Interviewer: How does the starting design, an antibody Fv, sit on its target, a ParB-like nuclease domain protein?

Target: MNLRKQYHFRKSEKGDLLVWDVLKLIEKAKDLIPKLISISLIKEIDENYWYEIGDSEPTCASLIEHIKLINDANLDYPIILSKDGRVMDGMHRVCKAIILGEKEIKVFQFKEDIPPDYINIDINELQYD

Starting design: VH: QVQLQESGPGLVKPSETLSLTCTVSGFSITGYAYHWVRQAPGKGLEWLGVIDDDGDSEYNTPFTSRLTISVDTSKNQFSLKLSSVTAADTAVYYCARQKGQAFLHWGQGTLVTVSS VL: EIVLTQSPDFQSVTPKEKVTITCRASQSVGSDLHWYQQKPDQSPKLLIKHVSTLLSGIPSRFSGSGSGTDFTLTINSLEAEDAATYYCQQYYGFPATFGQGTKLEIK

Here is the predicted structure of the unmutated complex.
């Protein structure tokens, strides 16, 4: 498996920036029973996902980067869902599956809330590959 | 020191129910998935099904009408019931703990013979 | 169902020789392919997980490679203790499945 360091971001109700290391999410999720679920259950596809946090804007350049990631997505890897069904890893795979006309997608869903690895860290200080 | 031990009757009559229990010691079953795998004498490994500590389970297709897997977290145990058995169900039955979609820890196995 | 087909079914091997066992999946399993060793009257023992990750305590003469549908277990210098039946396994797709096994014998 060719894994690259990346992060998942959320804003808490209090405005805190919550950050998870996706490599750690993958390690925690791999012991779960994999499930095949209807893509219609991935409600977050209809929400502002990539452009909600930070100063990212849906410019043509930003959209092209996401399109490249969608095209490169590998559906062999299950997506990762939080306890309440929100996508923690694999939104590009969801998008690719929809584009290809798939009706179901393979998931690992956590049974408990996973604490963030960082809270309110300066996102420019996060380490990448 | 994770140890899994299968227990139950070694002889079961045709048409009756095979019932086995896997006891996990040295480790809590909470947060993990456990599998049943069997092996007929001189044959390969056959996956039967899986259960987690919440009781969420999946059964291999040929067994969906006959197989029930259950969990008792208070006893650190999970169990298998296979109904309407025939001689074809004679096998060594293993329980195994899932780790990263592989089966890292295995019980010793218990031979169950289906015979009159 | 994802069928795993091993080759060969049986092999008689001289100590110190290199042994190669293959596992072919009927459809892609990505890197979700694992190898087990089973000696007579013993439980299976996980040797390699996720294609190439060797478990702690497993001799370095064992290695794994492959991706997608074609996978290989290699024993670079066979020891007498390696006589066993070897299985590949996936749980990428429901149901989990095993290969039919490859029995290795010495001589």
């Amino acid at each position: 498996m060719n894994l690259r360091k990346q992060y998942h971001f959320r804003k808490s109700e209090k405005g805190d920036l919550l950050v998870w290391d996706v490599l750690k999410l993958i390690e925690k999720a791999k012991d779960l029973i994999p499930k095949l679920i209807s893509i219609s259950l991935i409600k977050e596809i209809d929400e502002n996902y990539w452009y909600e946090i930070g100063d990212s804007e849906p410019t043509c350049a930003s959209l092209i980067e996401h399109i490249k990631l969608i095209n490169d997505a590998n559906l062999d890897y299950p997506i990762i869902l939080s306890k309440d069904g929100r996508v923690m890893d694999g939104m590009h795979r969801v998008c690719k599956a929809i584009i290809l006309g798939e009706k179901e997608i393979k998931v690992f869903q956590f049974k408990e809330d996973i604490p963030p690895d960082y809270i309110n860290i300066d996102i420019n200080e996060l380490q990448y590959d | 020191q994770v140890q899994l031990q299968e227990s139950g009757p070694g002889l079961v009559k045709p048409s009756e129910t095979l019932s086995l229990t896997c006891t996990v010691s040295g480790f809590s079953i909470t947060g993990y998935a456990y599998h049943w795998v069997r092996q007929a004498p001189g044959k390969g490994l056959e996956w039967l099904g899986v259960i987690d500590d919440d009781g969420d389970s999946e059964y291999n297709t040929p067994f969906t009408s006959r197989l029930t897997i259950s969990v008792d977290t208070s006893k650190n145990q999970f169990s298998l019931k296979l109904s309407s058995v025939t001689a074809a169900d004679t096998a060594v039955y293993y329980c195994a703990r899932q780790k990263g979609q592989a089966f890292l820890h295995w019980g010793q196995g218990t031979l169950v013979t289906v015979s009159s | 169902e994802i069928v795993l087909t091993q080759s060969p079914d049986f092999q008689s091997v001289t100590p110190k020789e290199k042994v190669t066992i293959t596992c072919r999946a009927s459809q892609s399993v990505g890197s979700d392919l694992h190898w087990y060793q089973q000696k007579p009257d013993q439980s299976p023992k996980l040797l390699i997980k996720h294609v190439s990750t060797l478990l702690s305590g497993i001799p370095s003469r064992f290695s794994g490679s492959g991706s997608g549908t074609d996978f290989t277990l290699t024993i670079n210098s066979l020891e007498a203790e390696d006589a066993a039946t070897y299985y590949c396994q996936q749980y990428y797709g429901f149901p989990a499945t095993f290969g039919q096994g490859t029995k290795l014998e010495i001589k």

Designer: Every structure and outcome here comes from computation, not an assay. With each chain numbered sequentially, heavy-chain Ala33, Val50 and Asp52 surround target Ile33, while acidic CDR-H2 residues pair with target Lys35 and Lys111. CDR-H3 hydrogen-bonds to the target's Lys30 to Leu32 stretch. Light-chain Tyr91 rests against target Pro34, and light-chain Tyr92 against target Asp76 and Lys106.

Interviewer: With heavy-chain D52R and light-chain Y91N and Y92R, does the binder become less sticky?

Designer: Yes, far less sticky in the prediction, with no reliable pose. Heavy-chain Arg52 puts a positive charge where aspartate pairs with target Lys111, and the light chain gives up its rings against target Pro34 and Asp76. Any of these could be responsible.

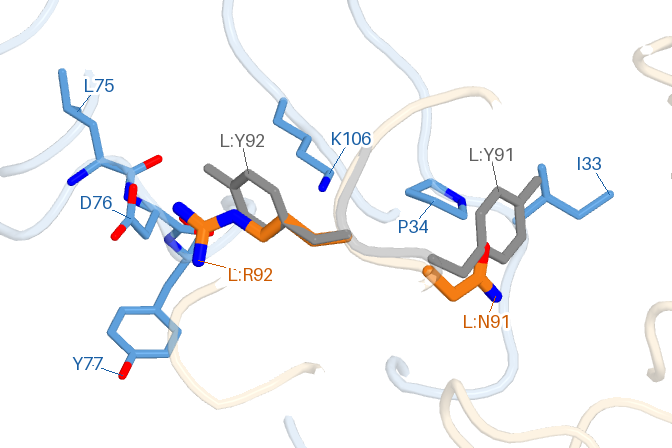
Light-chain Y92R and Y91N are overlaid on the parent pose near target Pro34, Asp76 and Lys106, with old side chains gray, new ones orange and target residues blue. In every panel, a dashed line is a polar contact in that particular model; the text follows the consensus of the predictions, so the two can differ.

Interviewer: Does the design with heavy-chain Y32K, D52R and D54E bind less well than the parent sequence?

Designer: Yes, it is predicted to bind far less well, and its placement is uncertain. Heavy-chain Tyr32 only grazes target Asp31, but both aspartates meet target Lys111. Repulsion between that lysine and the new arginine is a plausible cause, though not isolated.

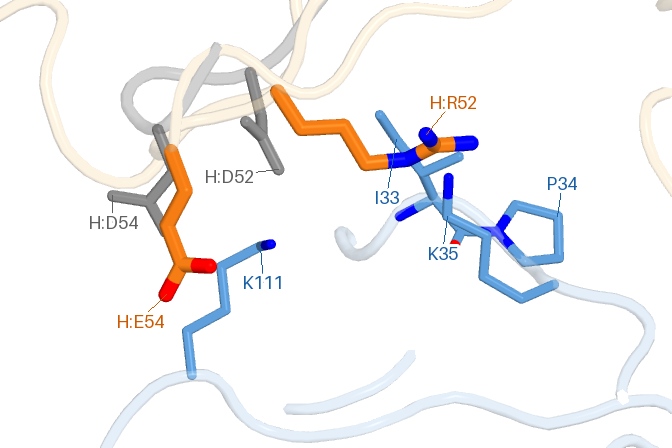
Heavy-chain D52R and D54E are overlaid on the parent pose near target Ile33, Lys35 and Lys111.

Interviewer: Do heavy-chain E58N and G100V with light-chain S31H undermine what the parent sequence does well?

Designer: Yes, they undermine predicted binding, leaving no dependable pose. Asparagine cannot keep heavy-chain Glu58's salt bridge to target Lys35, and valine may crowd the spot where heavy-chain Gly100's backbone bonds to target Asp31. Light-chain Ser31 has no stable contact to lose.

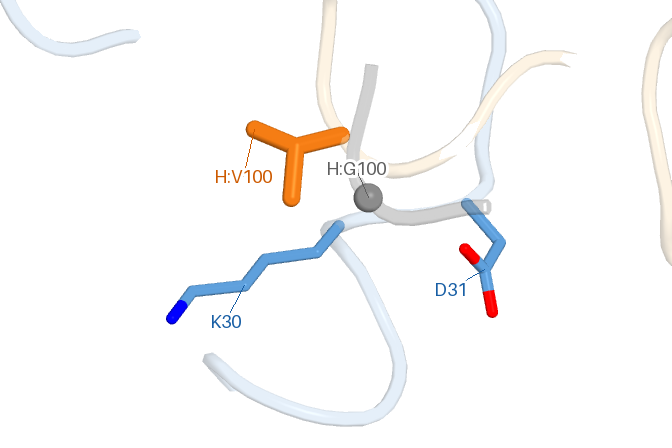
Heavy-chain G100V is shown beside target Lys30 and Asp31.

Interviewer: Is heavy-chain D52E alone worth pursuing for binding?

Designer: No, it is predicted to bind worse, without a settled pose. The aspartate lies against target Ile33 and pairs with target Lys111. Glutamate keeps the charge but is one carbon longer, so I infer that fit matters here as well as charge.

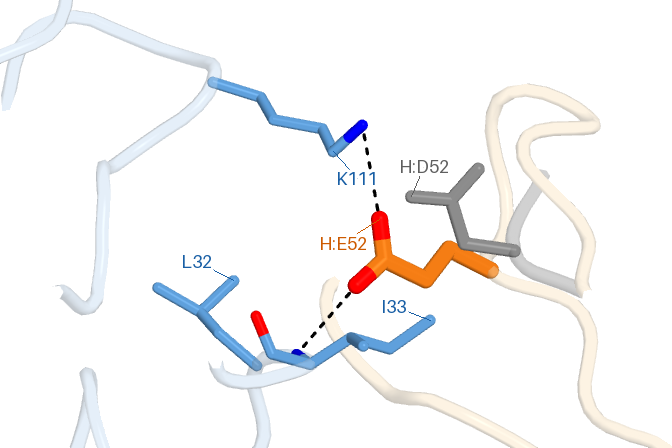
Heavy-chain D52E is shown with target Leu32, Ile33 and Lys111.

Interviewer: With light-chain F94I, does the binder become less sticky?

Designer: No, it is predicted to become stickier, and this becomes the parent sequence. The phenylalanine has no lasting contact, whereas isoleucine brushes target Ile33 and Pro34. A smaller, branched side chain may suit that hydrophobic patch, though such light contact explains little.

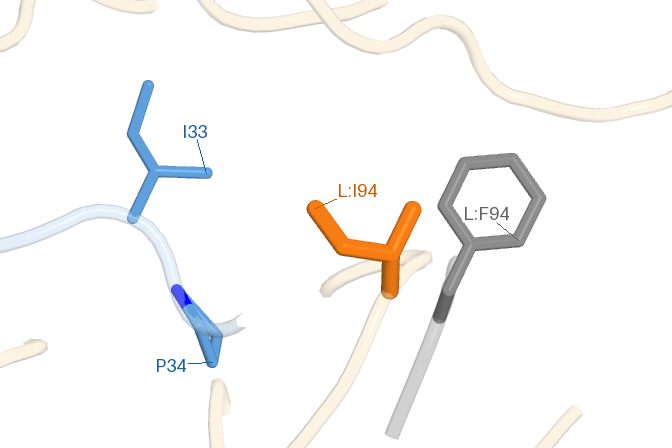
Light-chain F94I is shown beside target Ile33 and Pro34.

Interviewer: Does the design with heavy-chain G100Q and light-chain Y91S and Y92L bind less well than this parent sequence?

Designer: Yes, far less well by prediction, with no trustworthy pose. Serine offers little to replace the ring on target Pro34, and leucine has no hydroxyl to bond to target Leu75's backbone. The heavy-chain glycine that bonds to target Asp31 also changes, so the blame cannot be divided.

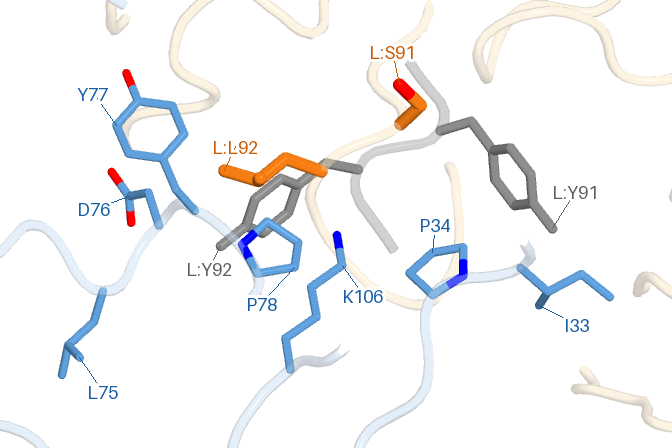
Light-chain Y92L and Y91S are shown with target Pro34, Leu75, Asp76 and Lys106.

Interviewer: Do heavy-chain E58Y and light-chain G30V and G93S undermine the parent sequence?

Designer: No, they build on its predicted binding, and all are carried forward. Heavy-chain Tyr58 trades a salt bridge with target Lys35 for packing against that lysine and target Ile33. Light-chain Val30 reaches target Tyr77, where glycine has no steady contact, while light-chain position 93 still just skims target Lys106. The added nonpolar contact probably helps, but no edit is isolated.

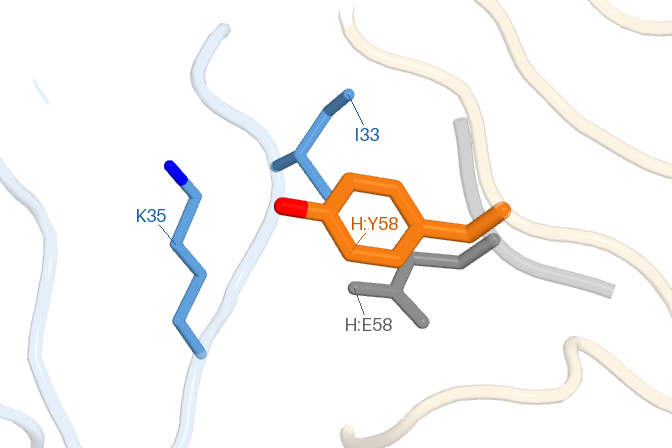
Heavy-chain E58Y is shown with target Ile33 and Lys35.

Interviewer: On this new parent sequence, are heavy-chain G100Q and light-chain Y91S and Y92L worth pursuing?

Designer: No, predicted binding is again far worse and the pose unresolved. In this parent sequence, light-chain Tyr92 bonds to target Asp76's backbone, and light-chain Tyr91 still covers target Pro34. The added packing elsewhere apparently cannot make up for this combination.

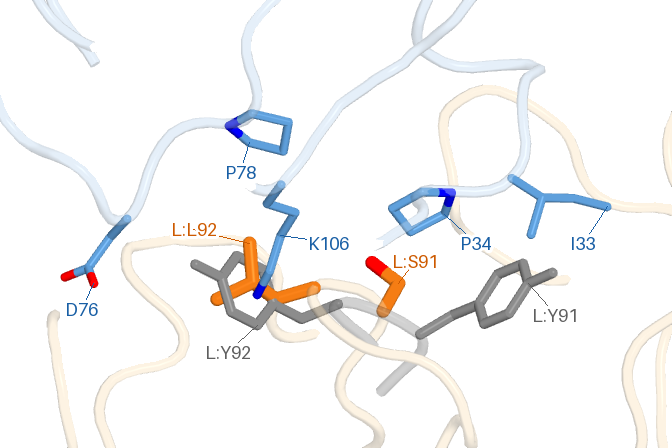
Light-chain Y92L and Y91S are shown near target Pro34, Asp76, Pro78 and Lys106.

Interviewer: Does light-chain S93Q make the binder less sticky?

Designer: No, it is modelled as about equally sticky, so the serine stays. Serine grazes target Lys106, and glutamine grazes target Pro34 as well. The extra reach seems to find nothing firm to hold.

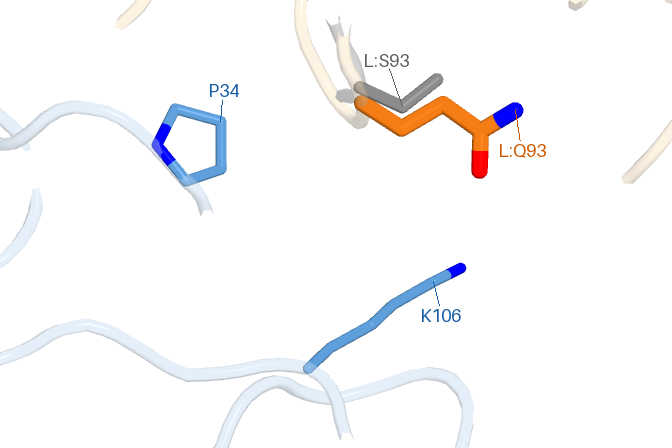
Light-chain S93Q is shown with target Pro34 and Lys106.

Interviewer: Does the design with heavy-chain D56M, Q98L and K99H bind less well?

Designer: Yes, it is expected to bind far less well, and cannot be placed reliably. Heavy-chain Asp56 and Lys99 form salt bridges with target Lys111 and Asp31 respectively, while heavy-chain Gln98 bonds to the backbone of target Asp31 and Leu32. Methionine, leucine and a mostly neutral histidine are probably poor substitutes in these polar roles.

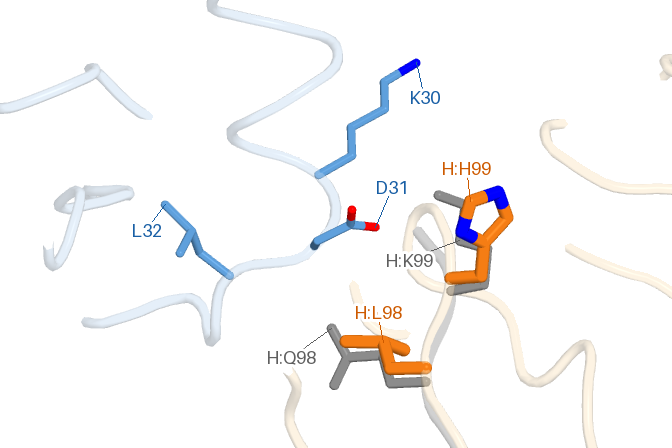
Heavy-chain Q98L and K99H are shown beside target Lys30, Asp31 and Leu32.

Interviewer: Do heavy-chain A33I, D54Y and Q101V undermine what the parent sequence does well?

Designer: Yes, computed binding falls sharply, and no clear pose emerges. Isoleucine may be too bulky where alanine meets target Ile33, and tyrosine cannot keep the aspartate's salt bridge to target Lys111. Valine lacks the amide with which heavy-chain Gln101, lying against target Phe108, bonds to the backbone of target Lys30 and Leu32.

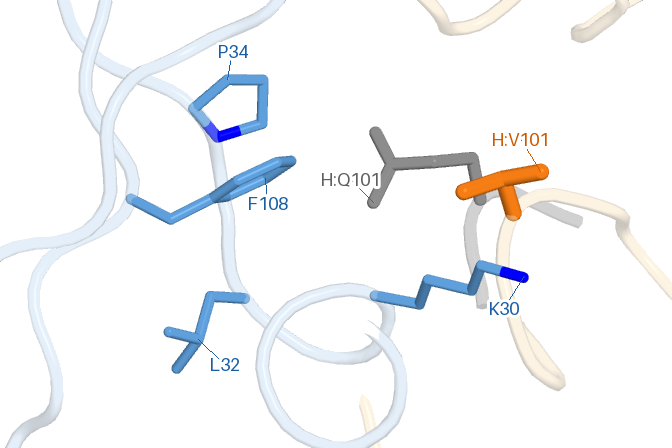
Heavy-chain Q101V is shown with target Lys30, Leu32, Pro34 and Phe108.

Interviewer: Is heavy-chain D56Y with light-chain Y91I and I94F worth pursuing?

Designer: No, it is predicted to bind far worse, with its position in doubt. It removes a heavy-chain charge paired with target Lys111, replaces the light-chain ring on target Pro34, and reverses the helpful edit beside target Ile33. Each could contribute.

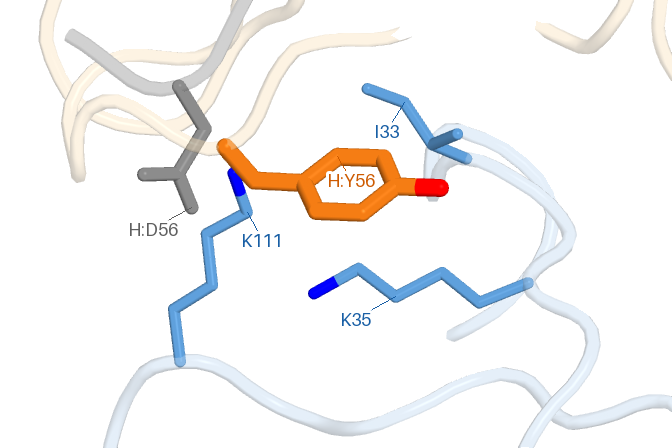
Heavy-chain D56Y is shown near target Ile33, Lys35 and Lys111.

Interviewer: With heavy-chain Q98D and light-chain Y91V and Y92N, does the binder become less sticky?

Designer: Yes, far less sticky as modelled, with no convincing pose. Aspartate cannot donate hydrogen bonds to the target backbone at Asp31 and Leu32 as glutamine can. The smaller light-chain residues probably also lose packing against target Pro34, Asp76 and Lys106.

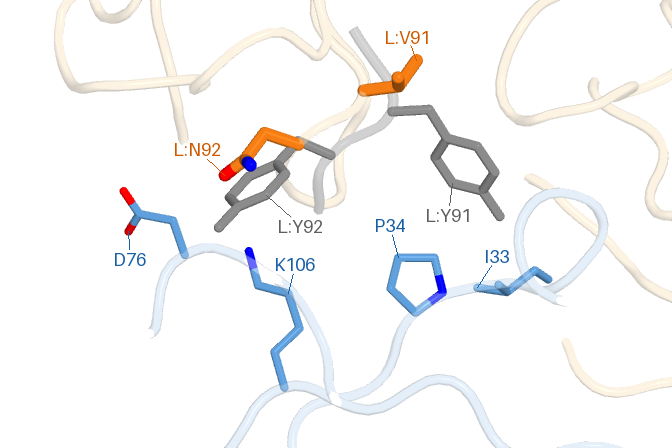
Light-chain Y92N and Y91V are shown with target Pro34, Asp76 and Lys106.

Interviewer: Does the design with heavy-chain G100Q and L104D and light-chain Y92L bind less well?

Designer: No, about as well by prediction, so the parent sequence stays. Heavy-chain Gln100 keeps the backbone bond to target Asp31, adds a bond to target Glu27's backbone and leans on target Lys30. Heavy-chain position 104 has no steady contact either way. Light-chain Leu92 meets target Pro78 instead of Asp76 and Lys106, and light-chain Ile94 settles against target Ile33. However, heavy-chain Lys99 loses its salt bridge and heavy-chain Gln101 its bonds to the target backbone, so gains and losses may cancel.

Since G100Q and Y92L are tolerated here, light-chain Y91S looks like the main problem in the earlier designs containing them, although L104D clouds the comparison.

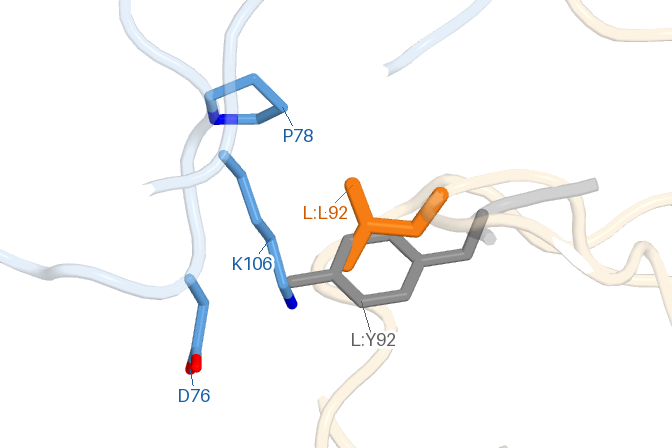
Light-chain Y92L is shown with target Asp76, Pro78 and Lys106.

Interviewer: Do heavy-chain S57T and G100Q with light-chain D32V undermine the parent sequence?

Designer: No, they build on its predicted binding, and all are kept. Heavy-chain Gln100 retains glycine's backbone bond to target Asp31 and bonds to both the side chain and backbone of target Glu27. Heavy-chain Gln98 gains a bond to target Lys30's backbone, while the heavy-chain Gln101 side chain releases target Lys30 and Leu32. Neither of the other edited positions makes steady contact before or after, so glutamine is the likeliest contributor, but indirect effects remain possible.

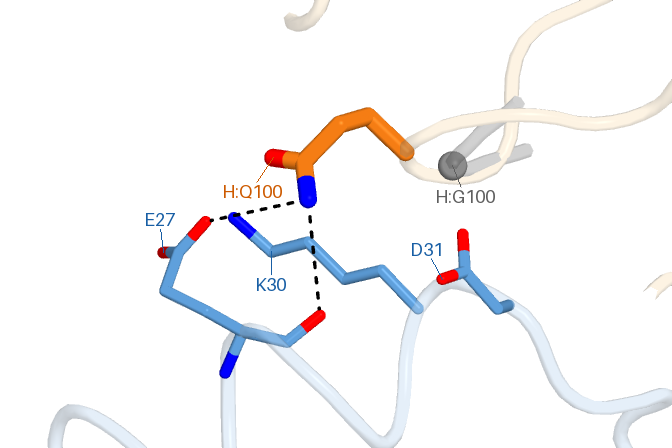
Heavy-chain G100Q is shown beside target Glu27, Lys30 and Asp31.

Interviewer: Which design comes out best overall?

Designer: That one, with heavy-chain S57T, E58Y and G100Q and light-chain G30V, D32V, G93S and F94I. It is predicted to bind far better than the starting design, and its modelled interface is moderately confident.

Final design: VH: QVQLQESGPGLVKPSETLSLTCTVSGFSITGYAYHWVRQAPGKGLEWLGVIDDDGDTYYNTPFTSRLTISVDTSKNQFSLKLSSVTAADTAVYYCARQKQQAFLHWGQGTLVTVSS VL: EIVLTQSPDFQSVTPKEKVTITCRASQSVVSVLHWYQQKPDQSPKLLIKHVSTLLSGIPSRFSGSGSGTDFTLTINSLEAEDAATYYCQQYYSIPATFGQGTKLEIK

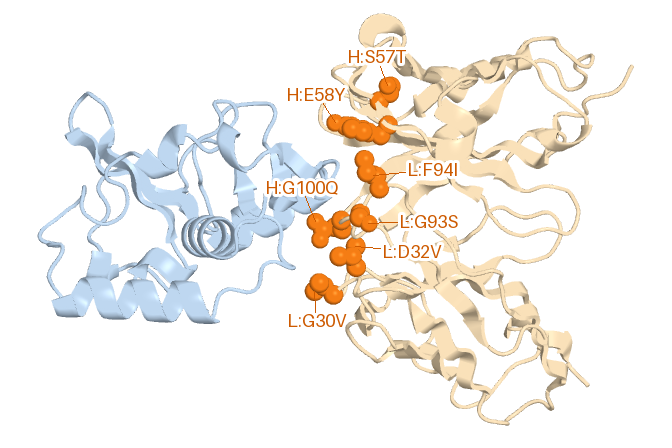
The final complex shows the target in pale blue, the binder in pale orange, and side chains that differ from the start as orange spheres.

Interviewer: What does this target want from a binder?

Designer: The predictions favor close packing around target Ile33 and Pro34, from small heavy-chain Ala33, branched heavy-chain Val50 and light-chain Ile94, and aromatic heavy-chain Tyr58 and light-chain Tyr91. They favor aspartates at heavy-chain 52, 54 and 56 facing target Lys111, and hydrogen-bonding glutamines at heavy-chain 98 and 100 along target Glu27 to Leu32, with heavy-chain Gln101 against target Lys30. Light-chain Val30 and Tyr92 cover the target loop around Asp76, though leucine is tolerated at 92 in one combination.

They disfavor lengthening heavy-chain Asp52, even with its charge kept. On the less direct evidence of combined edits, they also disfavor removing or reversing the negative charges near target Lys111, replacing the contacting CDR-H3 glutamines with nonpolar or acidic residues, and giving up the ring of light-chain Tyr91.